A nanobody against a Bacteroidaceae DUF7660 protein

A tryptophan set in a helix, accompanied by tyrosines and a methionine, was the most distinctive residue of this site on the DUF7660 domain-containing protein from Bacteroidaceae. Loops added a phenylalanine and several acidic side chains.

The target sequence was: MTMDCISKRIEEISSKKAFLAFLDELNSSFLKNSEEWENRTIDEFLNAMQSWIEDYSSSEFNDIDWGKVDYSLLARILYMGKIYE

The starting nanobody was: QVQLQESGGGLVQAGGSLRLSCAASGRNVDIHGIGWFRQAPGKEREFVATVNWILDVTVYADFVKGRFTLSRDNAKNMVYLQMNSLKPEDTAVYYCGALRPGRVSEDPEEYAYWGQGTQVTVSS

Every structure here was computed, and every verdict on binding came from a prediction rather than a measurement. Residues were numbered sequentially along each chain, not by an antibody convention.

At the start, the binder's CDR1 met target Tyr79 and Ile83, its CDR2 lay against Trp52, Tyr56, Tyr79 and Met80, and its CDR3 reached Trp52, Phe61 and the target's C-terminal end. Each variant was made from the best design so far, called the parent, and compared with it.

The first variant, G102Y with R103Y in CDR3, ranked worse. In the parent, Gly102 made a backbone hydrogen bond to target Trp52, and Arg103 bonded to the backbone of target Glu85. The variant could not be placed reliably, so its contacts were unknown. Two added rings may have crowded the loop, and the starting design remained the parent.

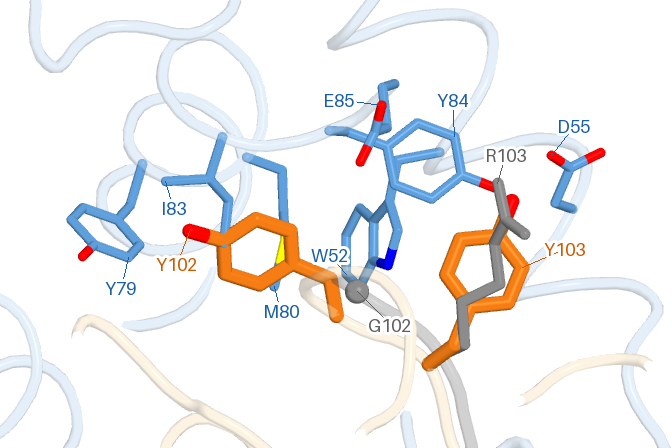
G102Y and R103Y are laid onto the parent's pose near target Trp52 and Glu85, with old side chains gray, new ones orange and target residues blue. Each close-up shows one of several predicted models, with close polar atoms joined by dashes; some don't hold up in repeat predictions, and the text doesn't count them.

E106I, also in CDR3, ranked better. Glu106 had rested on target Phe61 while holding its negative charge near target Glu60. Isoleucine only grazed the ring, and binder Arg103 gained contact with target Tyr84. Relief of charge repulsion seemed a likelier explanation than packing by the isoleucine itself. The mutation was kept.

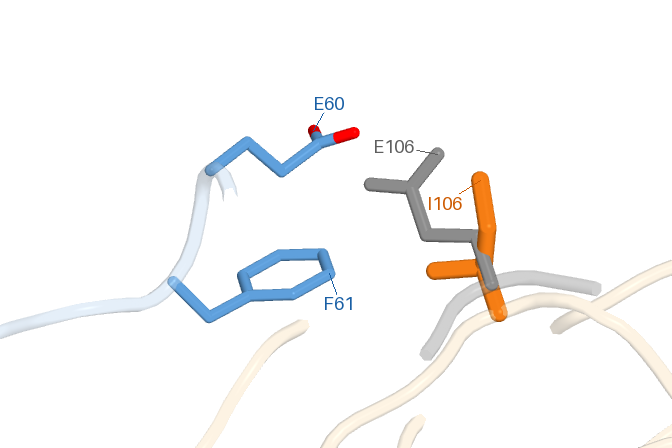
E106I is shown beside target Glu60 and Phe61.

The CDR1 pair V29L and D30E ranked about level with the parent. Leu29 reached target Met1, where valine had no lasting partner. Glu30 lost the aspartate's packing against target Asp4 but left a negative charge beside it, so the presumed repulsion persisted. Neither mutation was retained.

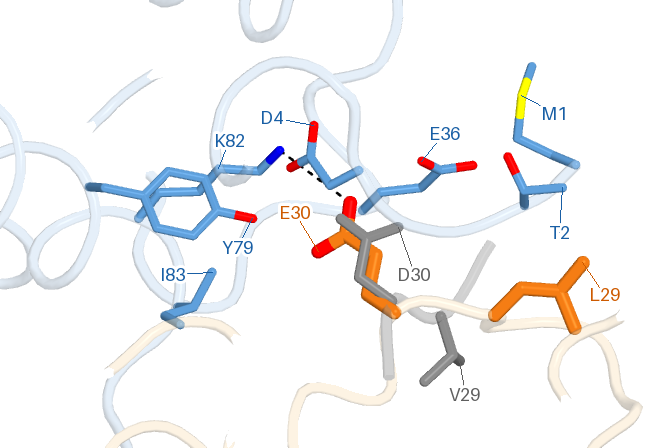
V29L and D30E appear with target residues including Met1 and Asp4.

With I54V and V57R in CDR2, the design ranked better. Val57 had only brushed target Tyr56 and Asp63, whereas Arg57 lay against Asp63, formed a salt bridge with it and hydrogen-bonded to the backbone of Phe61. Val54 kept the isoleucine's contact with target Tyr79, lost that with Ser7 and had a backbone bond to Arg76. A long cation meeting an acidic loop was the plausible gain, although the mutations were not separated. Both went forward.

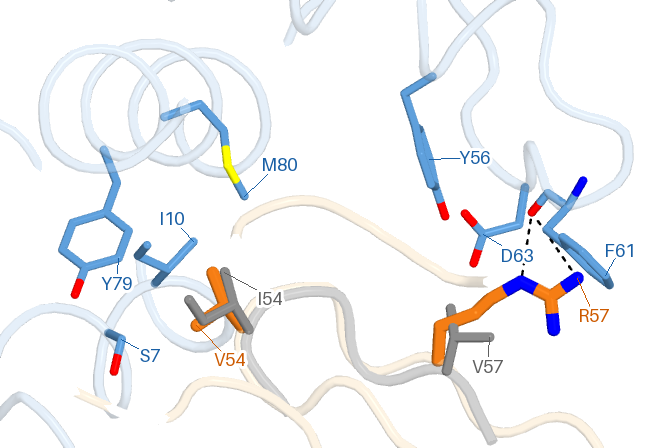
I54V and V57R are shown with target Phe61, Asp63 and Tyr79.

Combining D30A in CDR1 with P101R in CDR3 gave a variant that ranked far worse and was dropped. Asp30 had been near the like charge of target Asp4, and Pro101 had rested on target Ile83. No dependable model of the new complex emerged. Since alanine should have eased repulsion, suspicion fell on losing the proline's rigidity and nonpolar contact, but either mutation could have contributed.

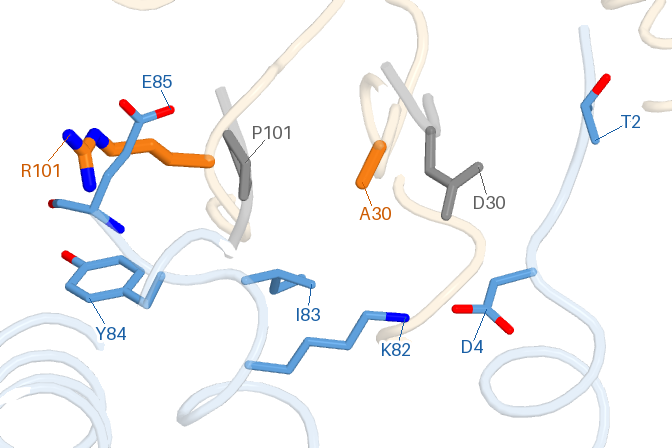
D30A and P101R are overlaid on the parent's pose near target Asp4 and Ile83.

H32R in CDR1, together with R57V, ranked far worse. The pair removed a histidine that hydrogen-bonded to target Tyr79 and touched Ile83, along with the arginine that bridged to target Asp63. Where the replacements sat was uncertain. Disturbing polar contacts in two loops at once could have explained the fall, and the parent stood.

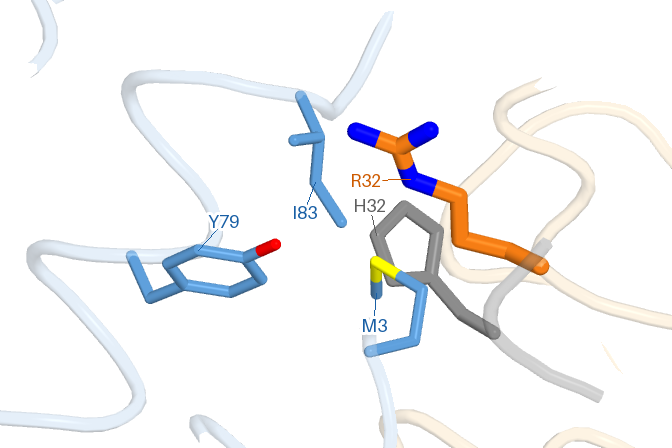
H32R is shown with target Met3, Tyr79 and Ile83.

The single mutation V54W ranked worse. Valine had touched target Tyr79 and bonded through the backbone to Arg76. Tryptophan spread across Ser7, Ile10, Arg76, Tyr79 and Met80 without that bond. Binder Asp30 gained a hydrogen bond to Tyr79, but His32 lost target Ile83 and Leu55 lost target Met80. The large ring apparently won its contacts at its neighbours' expense, and valine stayed.

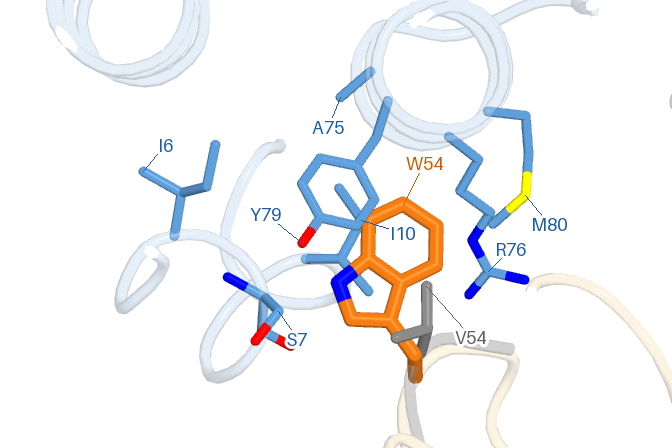
V54W appears among target Ser7, Ile10, Arg76, Tyr79 and Met80.

Next came L55V and D56H in CDR2, which ranked better and were both adopted. Asp56 had faced target Glu11, acid against acid, while histidine offered it a hydrogen bond. Val55 held the leucine's contacts with target Trp52 and Tyr56 but gave up Arg76 and Met80. Binder Val54 picked up Met80, and Val104 reached Tyr56. Turning a repulsion into a bond probably helped, though the repacking may also have mattered.

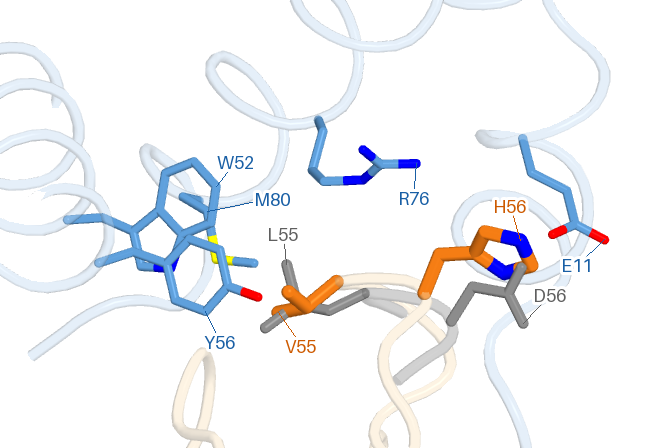
L55V and D56H are shown with target Glu11, Trp52 and Tyr56.

A variant carrying R27L in CDR1 with I106T and A112V in CDR3 ranked better. Thr106 lay on target Phe61, as isoleucine by then did, and positions 27 and 112 had no persistent target contact before or after. Elsewhere, binder Ile31 gained target Tyr79 and Ile83, and Pro101 gained Glu85, while binder His32 and Val104 let go of Ile83 and Tyr56, respectively. Contacts at the mutated positions did not explain the improvement. All three mutations entered the parent.

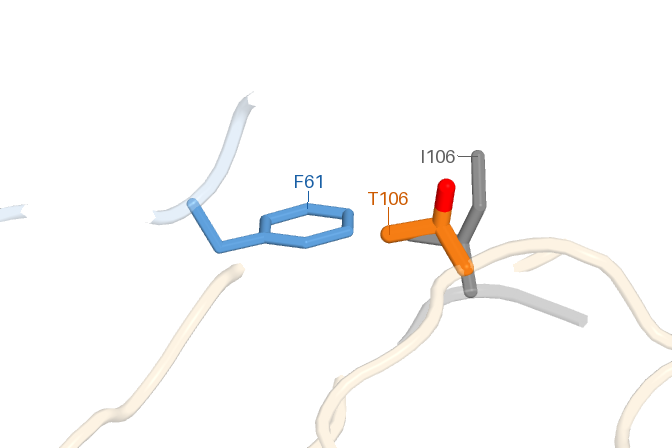
I106T is shown next to target Phe61.

N28I in CDR1, with V55D and R57M in CDR2, ranked far worse and was discarded. Asn28 had hardly reached target Met3, but Val55 had covered target Trp52 and Tyr56, and Arg57 had paired with Asp63. The variant had no trustworthy placement. On chemical grounds, aspartate was a poor match for an aromatic patch, and neutral methionine could not replace a salt bridge.

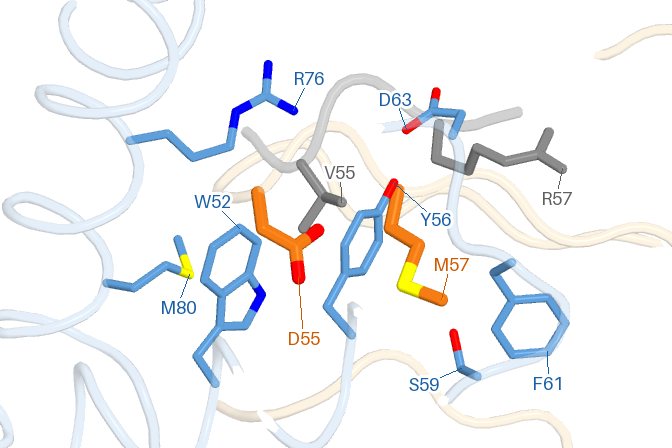
V55D and R57M appear with target Trp52, Tyr56, Phe61 and Asp63.

When N28L was paired with W53Y in CDR2, the design ranked far worse, and the parent was retained. Asn28 had only skimmed target Met3, binder Trp53 had no stable target contact, and the new complex was too uncertain to read. The contacts therefore offered no explanation. Trp53 may have supported the shape of its own loop.

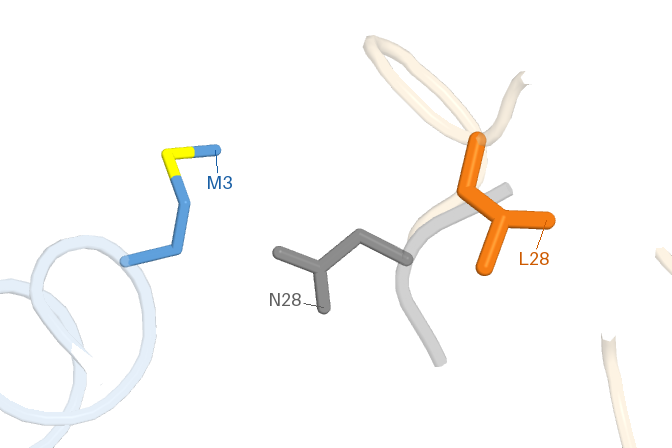
N28L is laid onto the parent's pose beside target Met3.

I31A in CDR1 and L99T in CDR3 together ranked better. Alanine kept only a trace of the isoleucine's packing on target Tyr79 and Ile83, and neither residue at 99 engaged the target steadily. However, binder Asn28 and Asp30 both gained hydrogen bonds to target Ser7, with Asp30 also packing against it. Smaller side chains may have let CDR1 settle against that helix. Both mutations were carried forward.

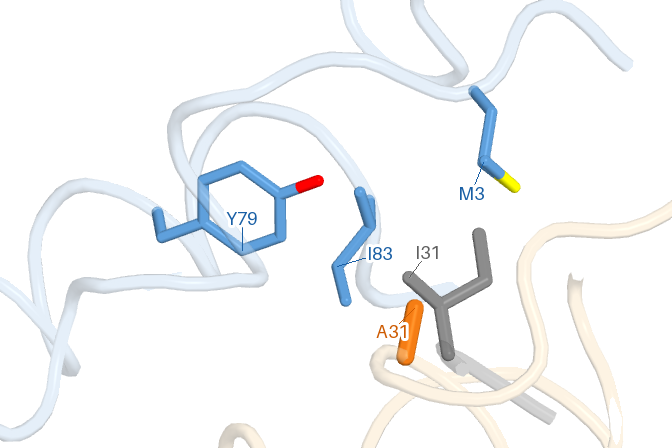
I31A is shown with target Met3, Tyr79 and Ile83.

The CDR3 mutations P101L and G102N ranked far worse and were not kept. Pro101 had contacted target Ile83, and Gly102 had made the backbone bond to Trp52. Their replacements could not be located with confidence. Proline restricts a backbone while glycine allows unusual angles, so the original pair may have set a turn that suited this surface.

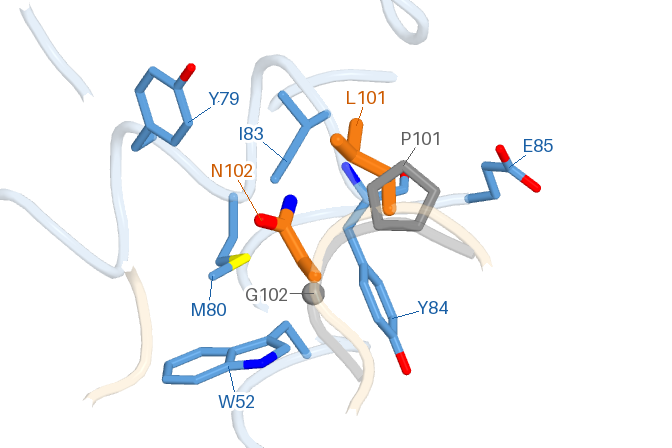
P101L and G102N are superimposed on the parent's pose near target Trp52 and Ile83.

Restoring two starting residues, through V55L and R57V, ranked far worse. Leucine touched target Trp52 and Tyr56 just as valine had. Val57 lay against target Phe61 but lacked the arginine's bond to that backbone and its salt bridge to Asp63. Binder Arg103 gained a bond to the backbone of target Glu85, and Asp30 lost its packing on Ser7. The contacts pointed toward the missing arginine, without excluding a cost from leucine. The parent was unchanged.

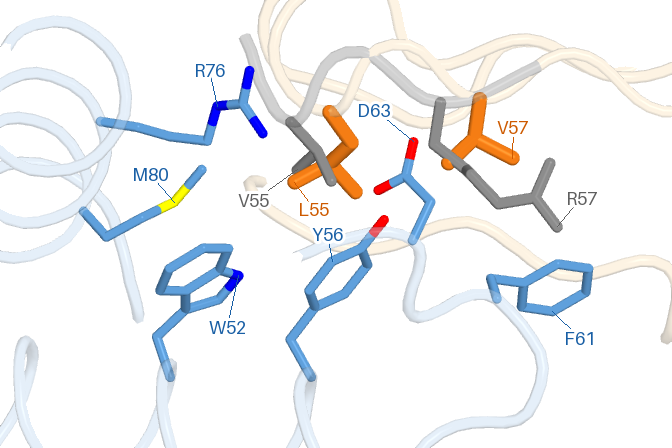
V55L and R57V are shown with target Trp52, Tyr56, Phe61 and Asp63.

V54L with G102A ranked far worse and was set aside. Leu54 kept target Ser7, Tyr79 and Met80, lost Ile10 and added a backbone bond to Arg76. Ala102 preserved the glycine's bond to target Trp52 and also touched Met80 and Tyr84. In CDR1, however, Asn28 and Asp30 lost their bonds to Ser7: the former bonded to target Asp4 instead, and the latter sat near that like charge. Extra bulk may have shifted the binder enough to spoil contacts in another loop.

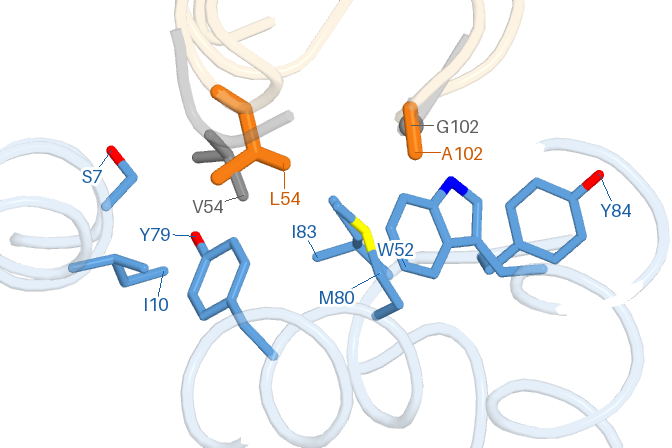
V54L and G102A appear with target Ile10, Trp52, Tyr79, Met80 and Tyr84.

The combination of A31Y in CDR1 with R100A and R103Y in CDR3 ranked far worse and was rejected. In the parent, Arg100 formed a salt bridge with target Glu85, Arg103 leaned on Tyr84, and Ala31 scarcely met Tyr79 and Ile83. The prediction gave no reliable arrangement for the variant. Lost positive charge near the acidic C-terminus and crowding at position 31 were both reasonable suspects.

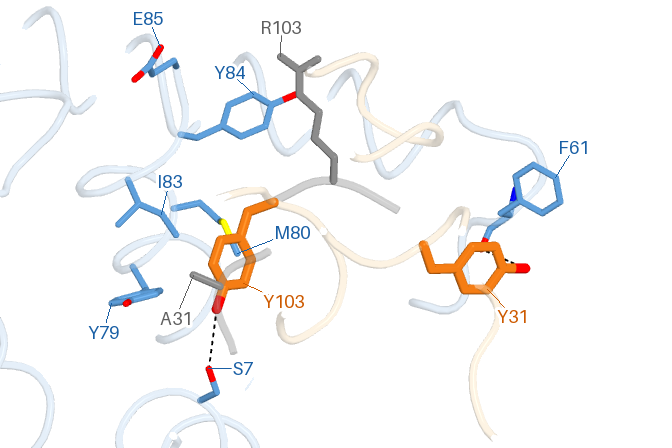
A31Y and R103Y are shown with target Tyr79, Ile83, Tyr84 and Glu85.

The best design overall was the parent established by I31A and L99T. It ranked far better than the start, had a confidently predicted interface, and carried R27L, I31A, I54V, L55V, D56H, V57R, L99T, E106T and A112V.

Its sequence was: QVQLQESGGGLVQAGGSLRLSCAASGLNVDAHGIGWFRQAPGKEREFVATVNWVVHRTVYADFVKGRFTLSRDNAKNMVYLQMNSLKPEDTAVYYCGATRPGRVSTDPEEYVYWGQGTQVTVSS

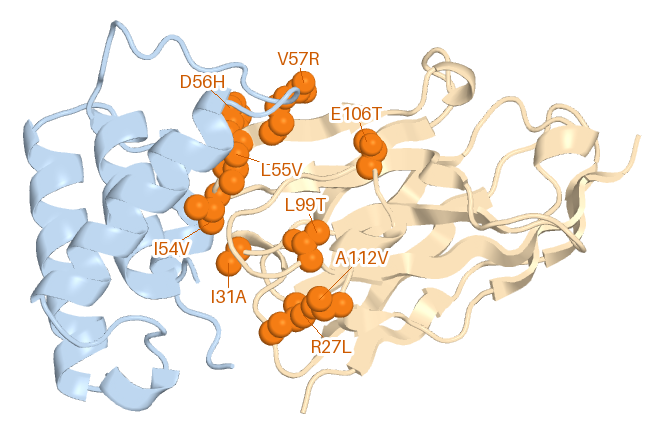
The whole final complex is shown with the target pale blue, the binder pale orange and side chains that differ from the start as orange spheres.

The predictions favored compact side chains against the target's aromatic helical surface. Binder Val54 covered Ile10, Tyr79 and Met80, Val55 covered Trp52 and Tyr56, and Pro101 and Gly102 met Ile83 and Trp52. Binder Val59, Val104 and an uncharged Thr106 gathered around target Phe61.

Around that centre they favored complementary polar groups: arginines at binder positions 57 and 100 for target Asp63 and Glu85, histidine at 56 for Glu11, and the long Arg103 against Tyr84. In CDR1, a small residue at 31 accompanied hydrogen bonds from Asn28 and Asp30 to target Ser7, and Asp30 also formed a salt bridge with target Lys8.

The things to avoid, as modelled, were an acid at binder position 106 and a tryptophan at 54, each judged from a single mutation. Combined mutations argued less directly against acids at 55 or 56, against any enlargement of Gly102, and against giving up Trp53, Arg57, Pro101 or the CDR3 arginines. For predicted binding to this target, matched charges and a close fit appeared to matter more than added bulk.